The binder covers a mostly helical surface on a short chain dehydrogenase from Bacteroidota, where aromatic and aliphatic side chains lie among polar and charged ones. The binder is an antibody Fv, and the target sequence may represent just one domain of the enzyme.

Target: MKKTIFITGASTGMGKATAIFFQQKGWNVIPTMRNPDKETDLSQLENVILLPLDVTDPGMIKSAVTKAISIHSVDVVFNNAG

Starting design: VH: QVQLQESGPGLVKPSETLSLTCTVSGFSISGRILHWVRQAPGKGLEWLGVILKKDVSVYNTPFTSRLTISVDTSKNQFSLKLSSVTAADTAVYYCARDDRGGIAHWGQGTLVTVSS VL: EIVLTQSPDFQSVTPKEKVTITCRASQSVGDELHWYQQKPDQSPKLLIKHASELESGIPSRFSGSGSGTDFTLTINSLEAEDAATYYCQQTLILFTTFGQGTKLEIK

Predicted complex (target, then binder):
Amino acid sequence: MKKTIFITGASTGMGKATAIFFQQKGWNVIPTMRNPDKETDLSQLENVILLPLDVTDPGMIKSAVTKAISIHSVDVVFNNAG
Amino acid sequence: QVQLQESGPGLVKPSETLSLTCTVSGFSISGRILHWVRQAPGKGLEWLGVILKKDVSVYNTPFTSRLTISVDTSKNQFSLKLSSVTAADTAVYYCARDDRGGIAHWGQGTLVTVSS
Amino acid sequence: EIVLTQSPDFQSVTPKEKVTITCRASQSVGDELHWYQQKPDQSPKLLIKHASELESGIPSRFSGSGSGTDFTLTINSLEAEDAATYYCQQTLILFTTFGQGTKLEIK
Repeated sequence: MKKTIFITGASTGMGKATAIFFQQKGWNVIPTMRNPDKETDLSQLENVILLPLDVTDPGMIKSAVTKAISIHSVDVVFNNAG
Repeated sequence: QVQLQESGPGLVKPSETLSLTCTVSGFSISGRILHWVRQAPGKGLEWLGVILKKDVSVYNTPFTSRLTISVDTSKNQFSLKLSSVTAADTAVYYCARDDRGGIAHWGQGTLVTVSS
Repeated sequence: EIVLTQSPDFQSVTPKEKVTITCRASQSVGDELHWYQQKPDQSPKLLIKHASELESGIPSRFSGSGSGTDFTLTINSLEAEDAATYYCQQTLILFTTFGQGTKLEIK
């Protein structure tokens, strides 16, 4: 069974590296970032679904988490942005 | 046949930059996750960092200001530069490939001694 | 940081005996725990991946068990060639860590 990781702050740095690492391990990856349309490296990878998230906006947090759960059972949350 | 081999100077003076190259064969480094690990004489294994793709690398906390890991896909090589070395950086240095279930492919290791 | 603590640090062992080495993680790593053998002047050699999966080419006298925080490497009927240092490694997070090592010597 394929495990799923949800990642905040995944457009650069540690968040992006974590997304790539788990994708290579064979996980489903839900990287979140303020502007997913600008992300070009992660969007090309299998089993990766990008979601918009500004961690300072509680409504977006709820929306992103609700959407993520609707796609996969989330096994790990990596809270990189905050 | 997957192989990794470290190369570089065995002796480096304090305060200088330690520079090593890992040459790989039997696979393309493009799209692969690659590690550097070292082992001081008589000590355990210490993870230095990883490169996940060109310009995406992560370094262990003690090394973030001194370590650079880079890749040259045209030569099927990746490299390590560690600046401002001291005797504490004397170790056997290994390059290694991430295999999704631990590290099954290691280089032979190369001893680097930091000495005046 | 996830700290891995191995026990014992050192063990003097007799051929054909059963040997058990433990690894305890400071927090759960699921099954993302791997075991290595390292002989003097050699690179580490992967023995067990994902806590219990025997790597191809490794003798069946080696086995692994556990999940979460407590893991065991077992050598059933030790051979003289098994004298080495053994390490556990976690890969649950990108900042991978190794245990401090367990050295086995033949009596």

All structures and outcomes here are computed predictions, with no experiment behind them. Numbering runs sequentially along each chain and follows no antibody scheme. Each round mutates the best design so far, called the baseline, and is judged against it. The first baseline is the starting design, which cannot be placed on the target with confidence.

## Round 1: light-chain E32V

Problem: How does light-chain E32V, in CDR-L1, affect recognition of the target?

Solution: Predicted recognition suffers, so the baseline stays. Valine replaces a negative charge with a short, branched hydrocarbon. Neither design has a reliable pose, so contacts cannot explain the decline.

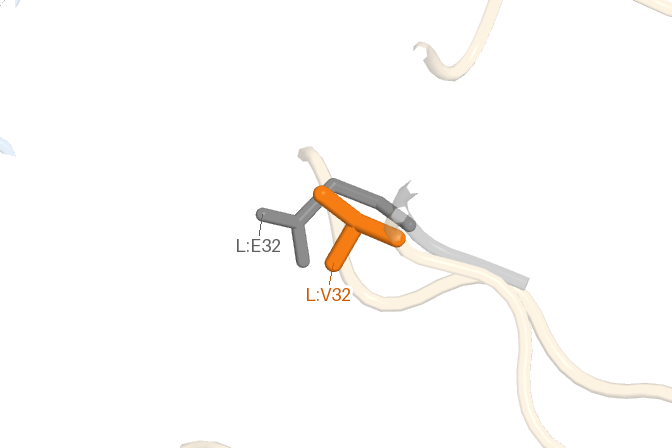
Light-chain E32V is shown with the old binder laid onto the new pose, the old side chain gray and the new orange; target residues, otherwise blue, are too distant to draw. These views use one predicted model apiece and draw its polar contacts as dashes; the text goes by what most predictions agree on, which may be fewer bonds.

## Round 2: light-chain E32Y

Problem: Would you expect light-chain E32Y to destabilise the complex?

Solution: Yes, the complex is predicted to be less stable, and glutamate is retained. The pose is again uncertain. Since both a small and a large neutral replacement fare worse, the negative charge may be what matters.

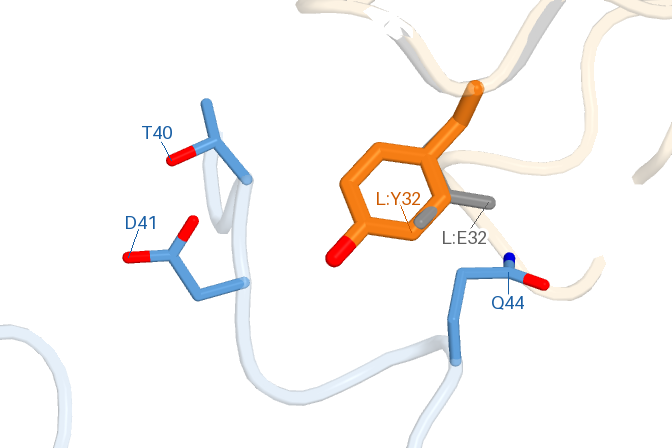
Light-chain E32Y is shown near target T40, D41 and Q44, with the old binder laid onto the new pose.

## Round 3: heavy-chain G31T/V56W

Problem: What does heavy-chain G31T/V56W do to binding?

Solution: It impairs predicted binding and is dropped. Threonine restricts a flexible position in CDR-H1, while tryptophan adds bulk to CDR-H2. With two changes and no trustworthy pose, neither can be singled out.

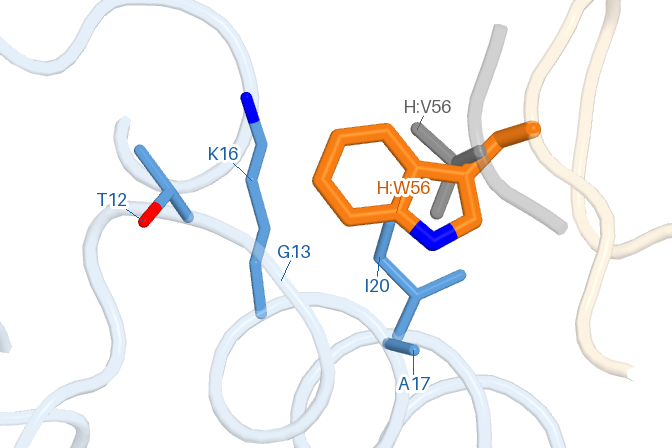
Heavy-chain V56W is shown with target T12, G13, K16, A17 and I20.

## Round 4: heavy-chain R100L

Problem: Is complex formation favoured or disfavoured by heavy-chain R100L?

Solution: It is disfavoured in the prediction, so the starting design remains the baseline. Leucine removes a positive charge and hydrogen-bond donors from CDR-H3, but without a dependable pose the cause stays open.

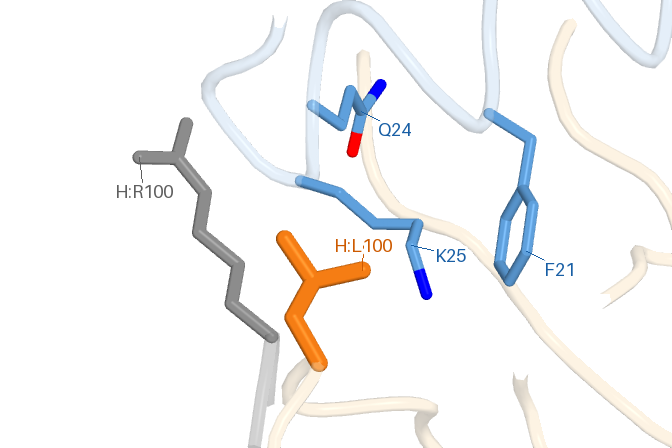
Heavy-chain R100L is shown with target F21, Q24 and K25.

## Round 5: light-chain G30L/T91D

Problem: Does light-chain G30L/T91D reduce affinity for the target?

Solution: No, it raises predicted affinity, and both mutations enter the baseline. The binder now adopts a confident pose. In CDR-L3, D91 rests against target K25 and forms a salt bridge with it, while L30 in CDR-L1 only grazes target K3, W27 and V76. Pairing an acid with lysine is a plausible source of the gain, although neither mutation is tested alone.

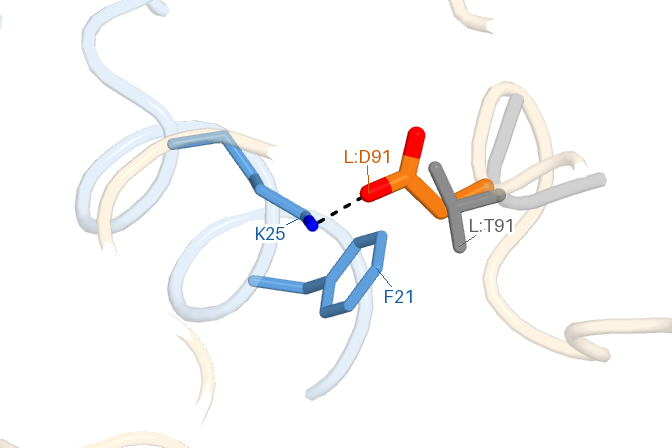
Light-chain T91D is shown with target F21 and K25.

## Round 6: heavy-chain I33E

Problem: What effect does heavy-chain I33E have on how well the binder recognises the target?

Solution: Predicted recognition suffers greatly, and isoleucine stays. This CDR-H1 residue lies against target F21, Q24 and K25, and with glutamate the binder no longer has a reliable pose. Burying a carboxylate against a phenylalanine ring is probably too costly, even with a lysine nearby.

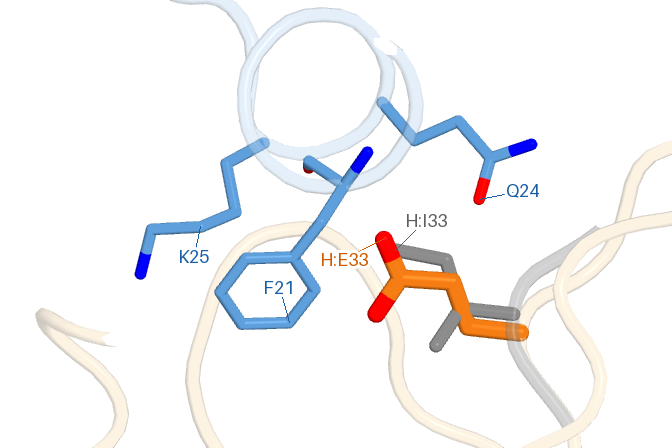
Heavy-chain I33E is shown with target F21, Q24 and K25.

## Round 7: light-chain T96L

Problem: Would you expect light-chain T96L to make the complex less stable?

Solution: No, the modelled complex is stabilised, and the mutation is carried forward. Threonine at this CDR-L3 position makes no lasting contact, whereas leucine just reaches target F21. Light-chain L92 also gains packing against target F22, though heavy-chain G31 loses a backbone hydrogen bond to target Q24. The larger nonpolar side chain may help seat the loop on these aromatic rings.

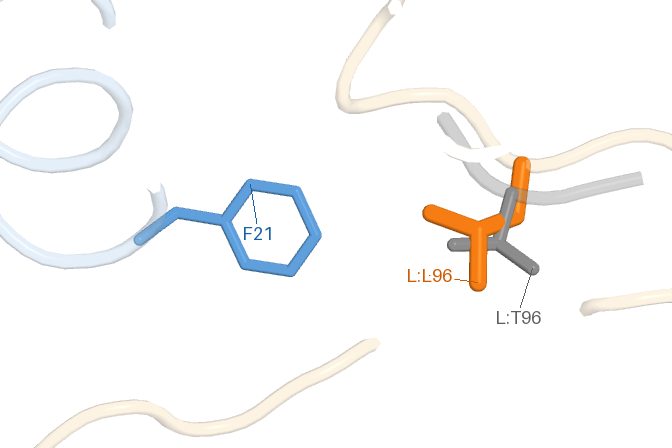
Light-chain T96L is shown with target F21.

## Round 8: light-chain D31S

Problem: How would you explain the effect of light-chain D31S on binding?

Solution: It impairs predicted binding, so aspartate is kept. The salt bridge from this CDR-L1 position to target K3 becomes a hydrogen bond, and neighbouring light-chain E32 loses its salt bridge to target K25. Heavy-chain G31 regains its backbone hydrogen bond to target Q24, but neutral bonds apparently do not make up for the lost charge pairing.

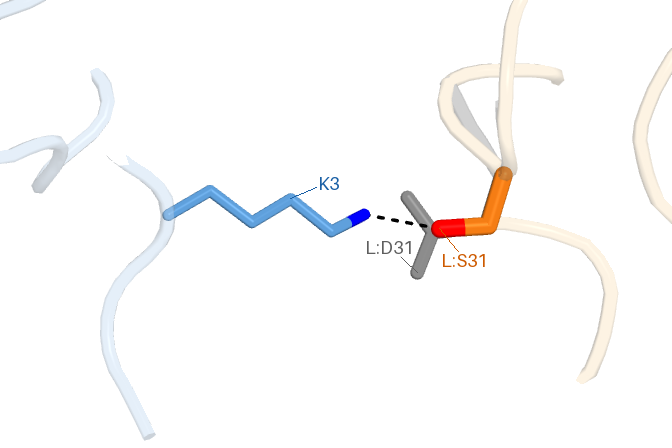
Light-chain D31S is shown with target K3.

## Round 9: heavy-chain R100T

Problem: Does heavy-chain R100T favour or disfavour complex formation?

Solution: Neither; predicted formation is about the same, and the baseline stands. Arginine hydrogen-bonds to the backbone of target Q24 and lies along target K25. Threonine merely brushes that lysine, and light-chain L92 loses its packing against target F22. These contacts seem dispensable here, which leaves the poorer result with leucine in the starting design unexplained.

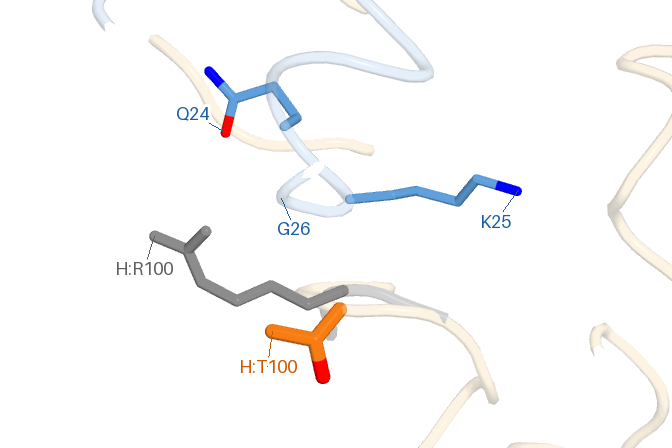
Heavy-chain R100T is shown with target Q24, K25 and G26.

## Round 10: heavy-chain I33Q/light-chain D91W

Problem: Does heavy-chain I33Q/light-chain D91W lower the binder's affinity?

Solution: Yes, predicted affinity falls sharply, and neither mutation is kept. In the baseline, heavy-chain I33 presses against target F21 and Q24. Light-chain D91 also meets target F21 and holds target K25 through a salt bridge and a backbone hydrogen bond. The variant cannot be placed reliably. Glutamine makes a nonpolar contact polar and tryptophan trades charge for bulk, so either or both could be responsible.

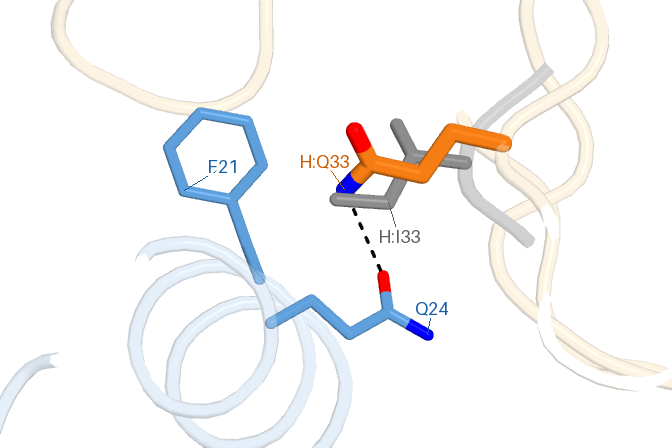
Heavy-chain I33Q is shown with target F21 and Q24.

## Round 11: light-chain L92R

Problem: How well does the binder recognise the target after light-chain L92R?

Solution: Predicted recognition looks essentially the same, and leucine remains. Its packing against target F22 and W27 gives way to glancing contacts between arginine and target F22 and K25. This CDR-L3 position appears tolerant, perhaps because arginine's long, flexible chain can turn its charge toward water.

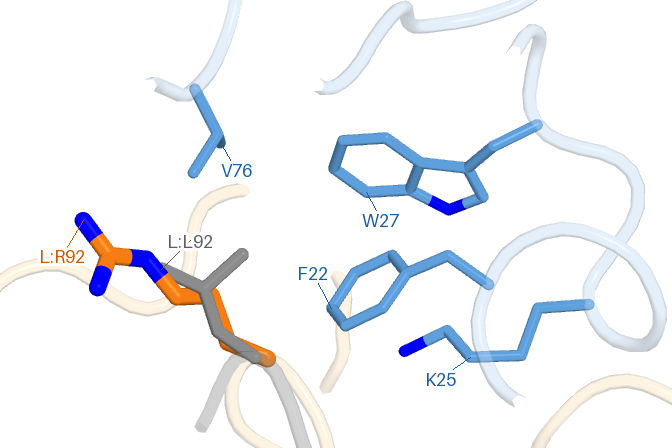
Light-chain L92R is shown with target F22, K25, W27 and V76.

## Round 12: heavy-chain G101D

Problem: Is heavy-chain G101D likely to destabilise the complex?

Solution: Yes, the computed complex is destabilised, so glycine stays in CDR-H3. Glycine lightly touches target K25, while aspartate finds no steady partner. That lysine gains packing from heavy-chain I33 and a salt bridge with heavy-chain D98, but loses its salt bridge with light-chain E32 and its backbone hydrogen bond with light-chain D91. Light-chain L92 also slips off target F22. The added acid may shift the interface away from the light chain's grip.

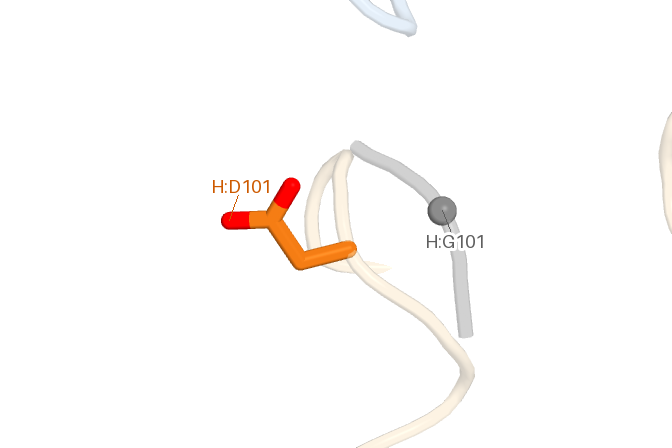
Heavy-chain G101D is shown with no target residue near enough to draw.

## Round 13: light-chain L30I

Problem: What happens to binding with light-chain L30I?

Solution: Predicted binding is roughly unchanged, and the baseline keeps leucine. Both isomers skim target K3, W27 and V76, and isoleucine also just reaches target D75. With contact this loose, the position of the branch probably matters little.

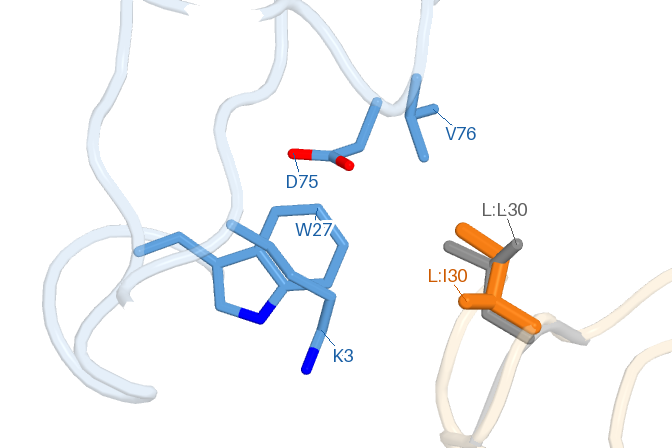
Light-chain L30I is shown with target K3, W27, D75 and V76.

## Round 14: light-chain D31Y

Problem: Is formation of the complex favoured or disfavoured by light-chain D31Y?

Solution: It is predicted to be disfavoured, and the mutation is dropped. Tyrosine gives up the salt bridge to target K3 and makes no consistent contact in return. Together with the serine result, this suggests that the position needs a negative charge, which a hydroxyl group cannot supply.

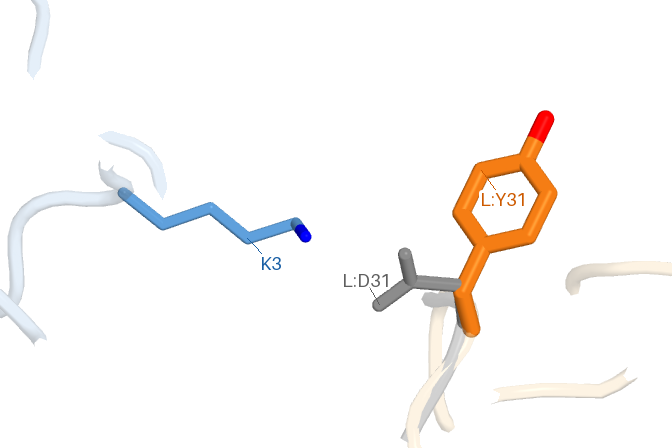
Light-chain D31Y is shown with target K3.

## Round 15: heavy-chain R32Y

Problem: Does heavy-chain R32Y reduce the binder's affinity for the target?

Solution: No, it raises predicted affinity and joins the baseline. Arginine at this CDR-H1 position has no stable target contact, while tyrosine lightly meets target Q24. In CDR-H2, heavy-chain K53 trades its salt bridge with target D41 for a hydrogen bond to target Q23, plus packing and a backbone hydrogen bond with target Q24. The benefit may therefore be largely indirect, through a closer fit against the helix.

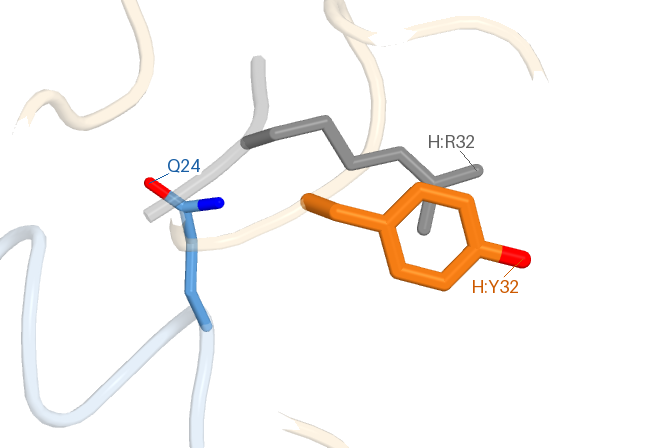
Heavy-chain R32Y is shown with target Q24.

## What the target wants

The best design combines light-chain G30L/T91D/T96L with heavy-chain R32Y. It has a confidently modelled interface and is predicted to bind far better than the start.

Final design: VH: QVQLQESGPGLVKPSETLSLTCTVSGFSISGYILHWVRQAPGKGLEWLGVILKKDVSVYNTPFTSRLTISVDTSKNQFSLKLSSVTAADTAVYYCARDDRGGIAHWGQGTLVTVSS VL: EIVLTQSPDFQSVTPKEKVTITCRASQSVLDELHWYQQKPDQSPKLLIKHASELESGIPSRFSGSGSGTDFTLTINSLEAEDAATYYCQQDLILFLTFGQGTKLEIK

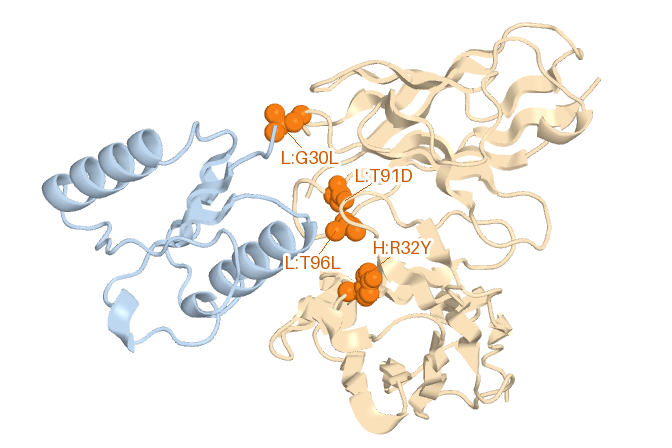
The whole final complex is shown with the target pale blue, the binder pale orange and the side chains that differ from the start as orange spheres.

The predictions favour acidic light-chain residues facing the target's lysines: D31 pairs with target K3, D91 with target K25, and E32 with both. They also favour nonpolar side chains around target F21, notably heavy-chain I33 and light-chain L96, joined by heavy-chain L52 and light-chain L94. Tyrosine is preferred to arginine at heavy-chain position 32, with heavy-chain K53 engaging target Q23 and Q24.

Other modelled contacts are not tested individually. Heavy-chain V56 covers target A17 and I20, heavy-chain V58 and light-chain F95 meet target M14, and heavy-chain K54 hydrogen-bonds to target Q44. There is some latitude for isoleucine at light-chain position 30, arginine at light-chain position 92 and threonine at heavy-chain position 100.

The predictions argue against neutralising the light-chain acids, putting a charge or probably any polar group at heavy-chain position 33, and adding an acid at heavy-chain position 101. Negative charge appears to help where it can pair directly with a target lysine while leaving the aromatic patch under nonpolar cover.